Editing a minibinder against a bacterial hydrolase fold

A phenylalanine, its large aromatic ring flanked in sequence by a glycine, stands out on one face of a bacterial AB hydrolase-1 domain-containing protein. That protein is the target here, and the binder is a 72-residue minibinder.

Target sequence: MATFVLVHGGGHGGWCYQKVARRLRAAGREVHCPTLTGLGERAHLLNADIDLDTHIQDVVALMTFEGLEDVILVGHSYGGMVITGVADRVAERIRELVYLDAAHPRGGESLEILAPAQMEPTRAMGRTVDGIELVMWPFPGMAGFFGITDPADVAWTEARLTPHPWKCFGQPLRLENGDAAFRLPRTNINCTHALQNSPDEARARQLEGHRNFEIDTGHDLMITEPEAVATMLLEVAG

Starting binder: MKIDKELLKIPEVKALQNIGEIVLAFDDDDYIYVAVYVEKGKYVLIRIDKKTKIKDIQFAAKNKEELYRKLQ

The two are predicted to dock like this:
């Protein structure tokens, strides 16, 4: 049976997958929800050297040290940058990549380059704290930008978001093993609003893969529609 | 285009004051549009879906002239 590794997006942590992971585990699946270094419940580890490669290594190390094979590797949002780098390094451990309303990079691309309309103002609202340029998440009302509108979910999410080092968003993705990451089966789960609002080229990239799902919900779909997301992930697993 | 003061009463619009100074607020049948001055001459246009309350950034602008040009 395939093992799930669920990689969160910007400012989040493994906590954001709590409801999805519960449903996958109830279906008998092994599920790992790592929190990337310096974020979420690991915020005490925040330092000036944390970048995209740090987060790629977090997941590579998890998979290596736990001896994970036949992995369905899921990335949400910024997590698309991370999982693509992970696939480049350890493609042999991965059954399939799942892009959960996520970035679809090529080598040499950063999230900043892929989503400048979102990232330019995000950087402008940031601050340098103890020599670390940070995106200062959360601020009141932040959950609405992730598409979370239920008041209980808003309160729960905003209590758990943490600042994110800008380096992670500005650093170009480094790929070292040719097209290894791009030979893997790929499933895309996209929010309808994001696809409809994307320029043709960006939309086409979001649909590159052998399987595409759409869901009419907000960006944080693992929080707003956890049952639907879990169902789609179980379909991927077979 | 100006600040529609009735729109400032809507909680989702009001919350955007936490990002910066609201300089435009207007709507159509489906969406509310809010321009916020973030800092140092940067403006962000935010769209709020009236039905779902989902917010998204439409674009950024380096000054008011660019803001109005992109709104056309």
């Amino acid at each position: 049976m395939a093992t799930f590794v669920l990689v969160h997006g910007g400012g989040h942590g493994g906590w954001c997958y709590q409801k999805v992971a519960r449903r996958l585990r109830a279906a008998g699946r092994e599920v790992h929800c790592p929190t990337l270094t310096g974020l979420g419940e690991r915020a005490h580890l925040l330092n000036a050297d944390i970048d995209l490669d740090t987060h790629i290594q977090d997941v590579v190390a998890l998979m290596t040290f736990e001896g994970l094979e036949d992995v369905i590797l899921v990335g949400h949002s910024y997590g698309g940058m991370v999982i693509t780098g992970v696939a480049d390094r350890v493609a042999e451990r991965i059954r399939e990549l799942v892009y959960l309303d996520a970035a679809h990079p090529r080598g040499g691309e950063s999230l900043e380059i892929l989503a400048p309309a979102q990232m330019e103002p995000t950087r402008a609202m940031g601050r340098t704290v103890d020599g670390i340029e940070l995106v200062m998440w959360p601020f009141p009302g932040m959950a609405g930008f992730f598409g979370i509108t239920d008041p209980a979910d808003v309160a729960w999410t905003e209590a758990r978001l943490t600042p994110h080092p800008w380096k992670c968003f500005g650093q170009p993705l480094r790929l070292e093993n040719g097209d290894a990451a791009f030979r893997l089966p790929r499933t895309n789960i996209n929010c309808t609003h994001a696809l409809q609002n994307s320029p043709d080229e960006a939309r086409a990239r979001q649909l590159e893969g052998h399987r595409n799902f759409e869901i009419d919900t907000g960006h944080d779909l693992m929080i707003t529609e956890p049952e639907a997301v879990a169902t789609m992930l179980l379909e991927v697993a077979g | 285009m100006k600040i529609d003061k009735e729109l400032l009463k809507i909680p989702e619009v009001k919350a955007l004051q936490n990002i910066g100074e609201i300089v435009l607020a207007f709507d159509d049948d489906d969406y509310i549009y809010v321009a916020v001055y973030v800092e140092k001459g940067k403006y962000v246009l935010i769209r709020i879906d009236k039905k779902t309350k989902i917010k998204d950034i439409q674009f950024a602008a380096k000054n008011k002239e660019e803001l109005y040009r992109k709104l056309q």

The residue is the target's Phe145, and its surroundings mix nonpolar side chains (Pro121, Met125, Phe139) with polar ones (His193, Asn197). Each trial edits the best binder so far, called the parent, and is compared with it. All structures and changes in binding are computed predictions, unchecked by experiment.

Trial 1. Arg47Ala and Ile57Val, in the binder's third and fourth strands, are predicted to weaken binding. Both shorten a side chain, and one removes a positive charge. Neither parent nor variant can be placed reliably on the target, so contacts offer no explanation. The starting design remains the parent.

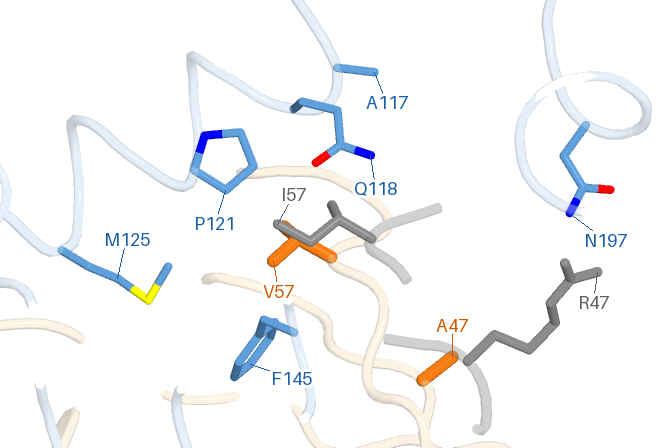
Ile57Val and Arg47Ala, with old side chains in gray, new ones in orange, and target residues including Pro121, Phe145 and Asn197 in blue. The close-ups each come from a single predicted structure, whose polar contacts are dashed; only those that persist from model to model count as bonds in the text.

Trial 2. Lys42Asn and Ile46Ala in the third strand come with Ile54Lys in the fourth, and the prediction is weaker binding. Giving up two isoleucines may cost nonpolar packing, but with no dependable model of either complex, that is a guess. The edits are dropped.

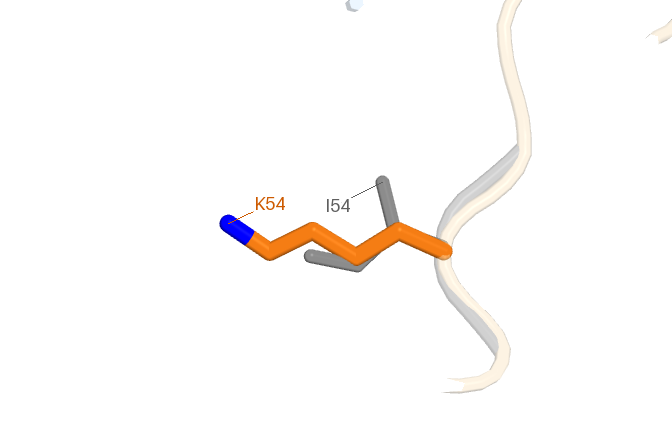
Ile54Lys, with the old binder laid onto the new pose and no target residue near enough to draw.

Trial 3. Ala15Val and Ile19Met in the second helix, plus Val36Ile in the second strand, leave predicted binding about the same. Each swaps one nonpolar side chain for another, and the binder still has no clear seat on the target. The parent stays.

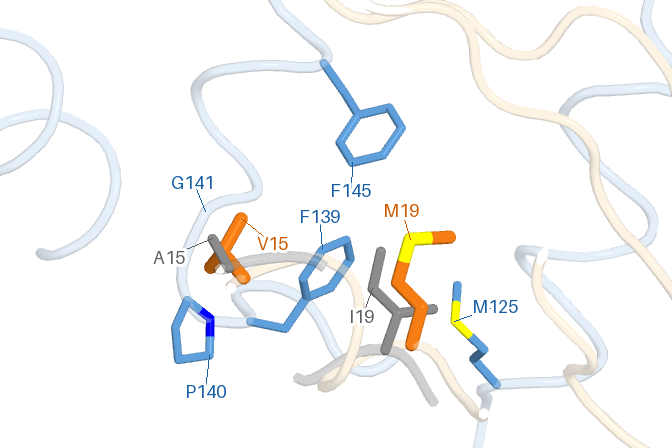
Ile19Met and Ala15Val near the target's Met125, Phe139, Pro140, Gly141 and Phe145.

Trial 4. Ile19Met, now joined by Lys55His and Ile57Leu in the fourth strand, is predicted to strengthen binding. A defined interface appears. Met19 rests against the target's Met125 and Phe139, and Leu57 against its Pro121 and Phe145. His55 lies on the target's Gly144 and Phe145, forming a backbone-to-backbone hydrogen bond with the glycine. Methionine and leucine plausibly suit this greasy surface, though no edit can be credited alone. All three are carried forward.

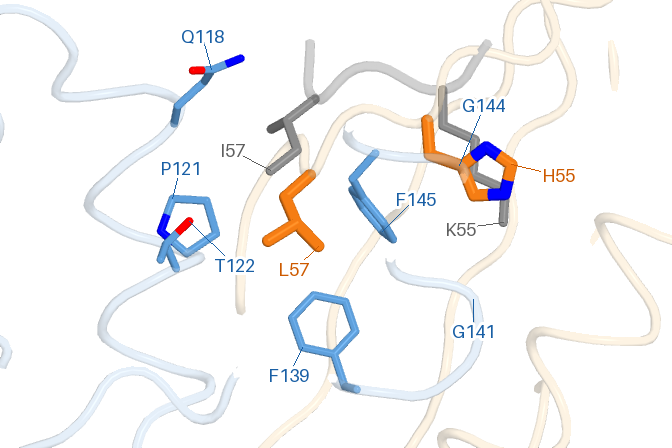
Ile57Leu and Lys55His with target residues including Pro121, Phe139, Gly144 and Phe145.

Trial 5. On its own, Ala15Val is predicted to strengthen binding. Alanine only grazes the target's Pro140, whereas valine settles against its Gly141. Glycine has no side chain to cover its backbone, so valine's two extra methyl groups probably fill space between the binder's helix and this target loop. Val15 joins the parent.

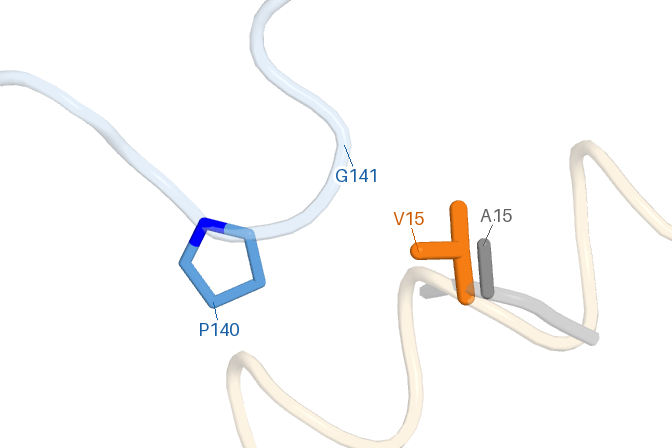
Ala15Val beside the target's Pro140 and Gly141.

Trial 6. Leu57Val is predicted to weaken binding sharply. Leucine touches both Pro121 and Phe145 on the target, while valine keeps only Phe145. A new contact between the binder's Leu16 and that ring does not make up the difference. Valine is one carbon shorter and branches closer to the backbone, so it likely cannot span the two residues. Leu57 stays.

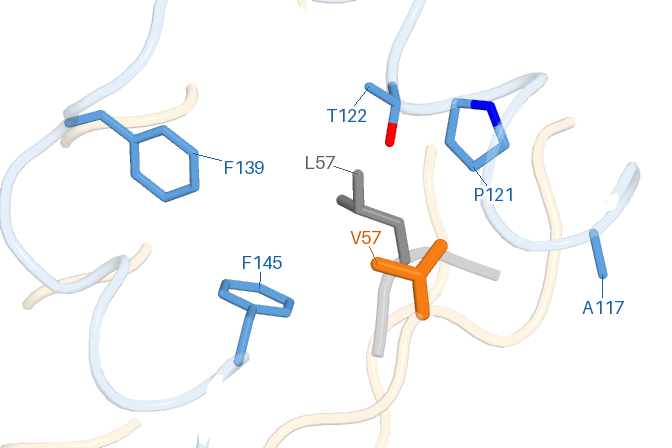
Leu57Val among the target's Ala117, Pro121, Thr122, Phe139 and Phe145.

Trial 7. With Lys53Leu and Phe59Tyr, both in the fourth strand, binding is predicted to weaken greatly. In the parent, Lys53 just brushes the target's Gly144, and Phe59 its Pro121, yet the variant loses any reliable placement. Such faint contacts do not explain so large an effect. Neither edit is kept.

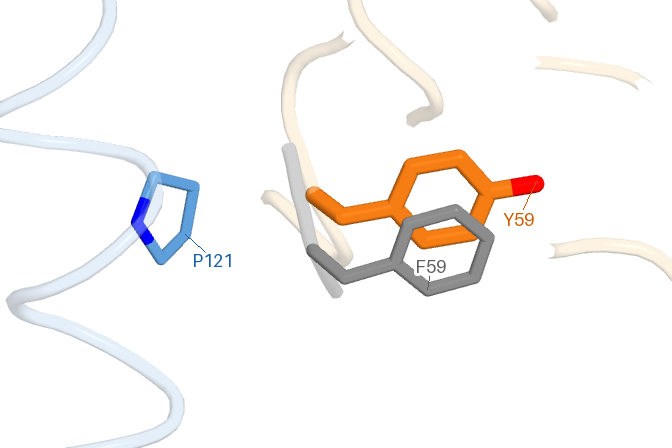
Phe59Tyr next to the target's Pro121.

Trial 8. Leu57Ala, Phe59Met and Ala60Phe together give much weaker predicted binding. All three fourth-strand positions meet the target's Pro121 in the parent, Phe59 only marginally, and the variant no longer docks convincingly. Trimming Leu57 may leave a hollow, and a ring at position 60 may crowd the proline, but the effects cannot be separated. The set is discarded.

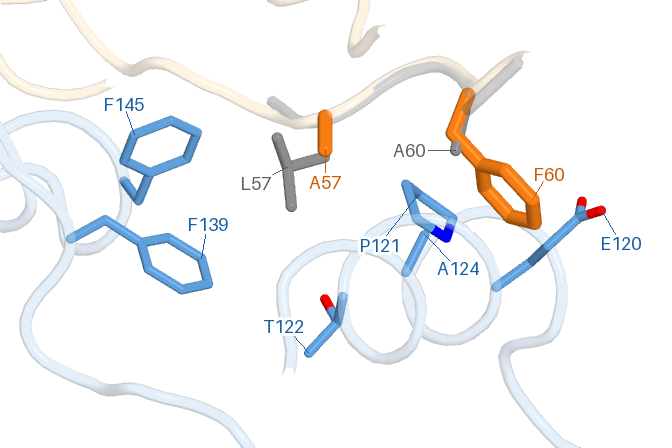
Leu57Ala and Ala60Phe, with the variant laid onto the earlier design's pose, near target residues including Pro121, Ala124 and Phe145.

Trial 9. Ala60His alone is predicted to weaken binding severely. Alanine's methyl group sits against the target's Pro121, and with histidine there is no trustworthy bound arrangement. The likely reading is that this spot has little room for a ring, which also fits the phenylalanine in trial 8. Ala60 is retained.

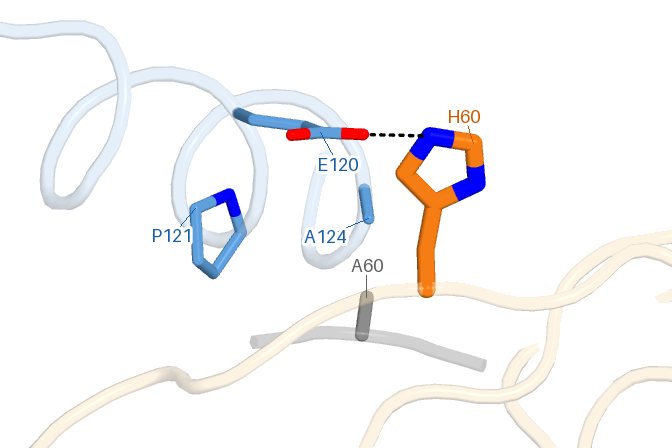
Ala60His beside the target's Glu120, Pro121 and Ala124.

Trial 10. Tyr31His, Lys42Met and Ile54Val, spread over three strands, are predicted to weaken binding by a wide margin. Position 31 loses a glancing contact with the target's Asn197, while position 54 still leans on its His193. Met42 stays against the target's Ala124 but lacks lysine's hydrogen bonds to the backbone of Ala124 and Gly126. Methionine's side chain cannot donate such bonds, a plausible cost that this trial does not isolate. The parent is unchanged.

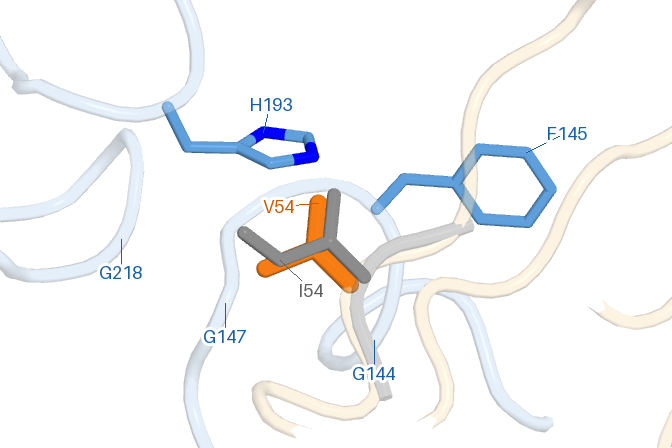
Ile54Val with target residues including Gly144, Phe145, Gly147 and His193.

Trial 11. Val38Phe, in the second strand, makes little difference to predicted binding. Valine contacts the target's Met125, and phenylalanine reaches its Ala124 as well. There seems to be room here, but no reward for extra nonpolar bulk. The edit is not adopted.

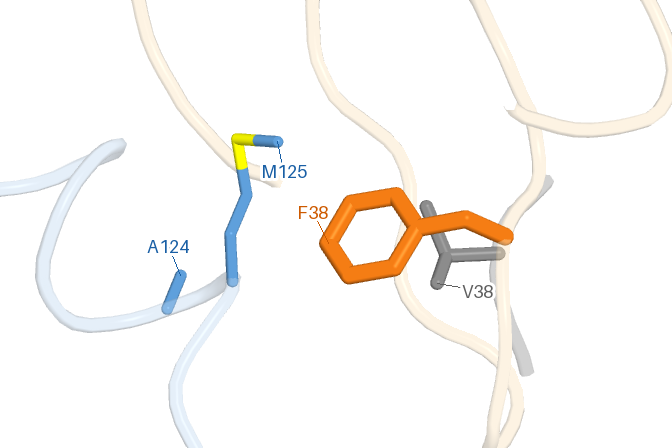
Val38Phe beside the target's Ala124 and Met125.

Trial 12. After Val38Ile and Arg47Ala, predicted binding holds roughly steady. Isoleucine meets the target's Met125 as valine does. Arg47's hydrogen bond to the target's Asn197 disappears, as does the packing of the binder's Lys42 against target Ala124. Both look dispensable, unless isoleucine offsets their loss. The parent stands.

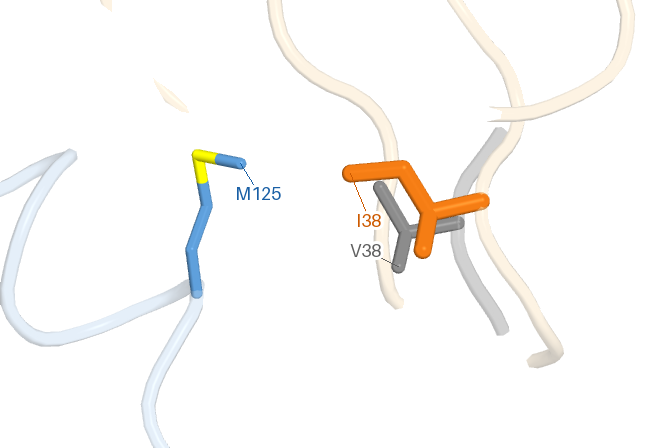
Val38Ile next to the target's Met125.

Trial 13. Val38Thr and His55Lys, the latter restoring the starting residue, are predicted to strengthen binding greatly. Threonine is about valine's size but carries a hydroxyl. It nestles against the target's Ala124 and Met125 and hydrogen bonds to the Ala124 backbone. Lys55 keeps histidine's contacts, including the backbone bond to target Gly144. In the binder's second helix, Val15, Leu16 and Asn18 gain contacts with the target's Pro140, Phe145 and Phe139, respectively. Meanwhile the binder's Arg47 and Ile54 let go of target Asn197 and His193. The new hydrogen bond and a closer-fitting helix could explain the gain, though neither edit is tested alone. Both are carried forward.

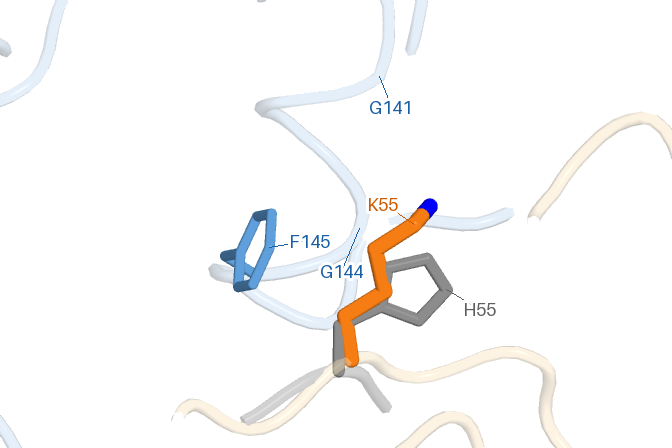
His55Lys with the target's Gly141, Gly144 and Phe145.

Trial 14. Combining Lys42Met, Lys55Gln and Phe59Leu is predicted to weaken binding drastically. Contacts at positions 42 and 59 hardly change. Gln55, however, stops packing against the target's Gly144 and Phe145, and its backbone hydrogen bond moves from the first to the second. The binder's Leu16 and Met19 lose target Phe145, and its Asn18 loses Phe139, while its Ile54 picks up target Thr149. This suggests a shift that pulls the helix off the aromatic patch, with no single edit clearly responsible. None is kept.

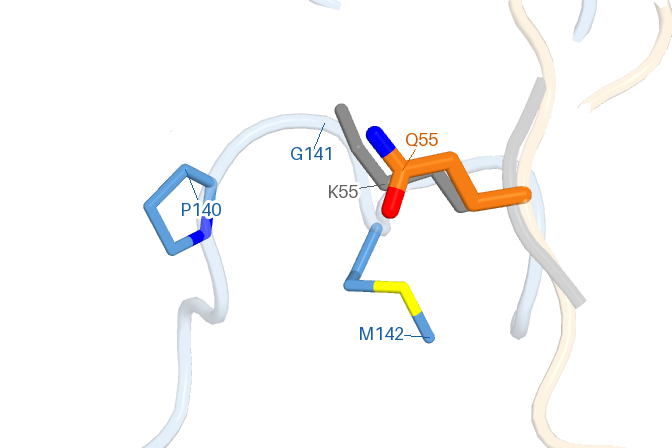
Lys55Gln, with the old binder laid onto the new pose, near the target's Pro140, Gly141 and Met142.

Trial 15. Val36Ile in the second strand and Asp56Glu in the fourth leave predicted binding essentially level. Isoleucine reaches the target's Met125, where valine has no lasting contact. Glutamate gives up aspartate's hydrogen bond to the target's His193 and merely skims its Phe145. A gain and a loss may cancel, or both may matter little. The parent is retained.

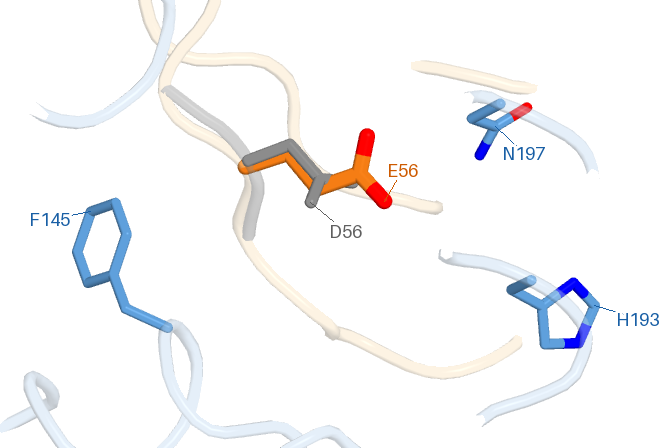
Asp56Glu near the target's Phe145, His193 and Asn197.

The best design overall comes from trial 13 and differs from the start by Ala15Val, Ile19Met, Val38Thr and Ile57Leu. It is predicted to bind far more strongly, through a confidently modelled interface.

Final binder: MKIDKELLKIPEVKVLQNMGEIVLAFDDDDYIYVAVYTEKGKYVLIRIDKKTKIKDLQFAAKNKEELYRKLQ

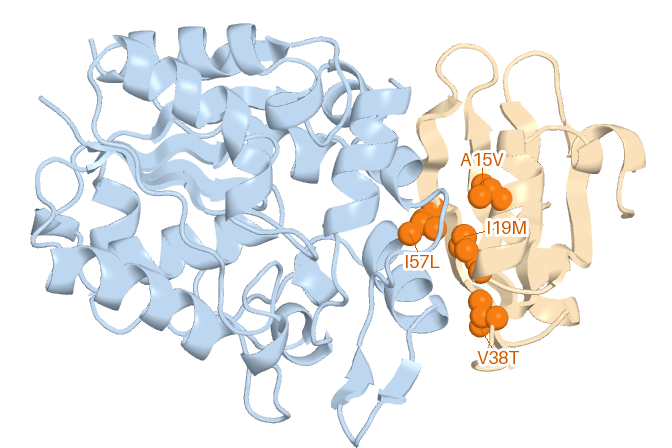
The whole final complex, with the target in pale blue, the binder in pale orange, and side chains that differ from the start as orange spheres.

What does this target want from a binder? The predictions favor close nonpolar cover of its Pro121, Met125, Phe139 and Phe145. The binder's Leu57 and Met19 each touch three of these, supported by its Leu16, Val44 and Ile46. Single edits give the clearest guidance: leucine's reach at position 57, valine over alanine at 15, and a small side chain at 60.

Around that core, the models favor hydrogen bonds to the target's backbone. Threonine at binder position 38 and lysine at 55 are favored as a pair, bonding to target Ala124 and Gly144. At the rim, the binder's Glu39 and Lys40 form modelled salt bridges with the target's Arg127 and Glu133, though no trial tests them.

The predictions argue against shortening the binder's Leu57 or putting a ring at position 60, and show no benefit from more bulk at 38. Every variant that replaces its Lys42 or Phe59 also fares worse, but always alongside other edits, so the case for keeping those two is less certain.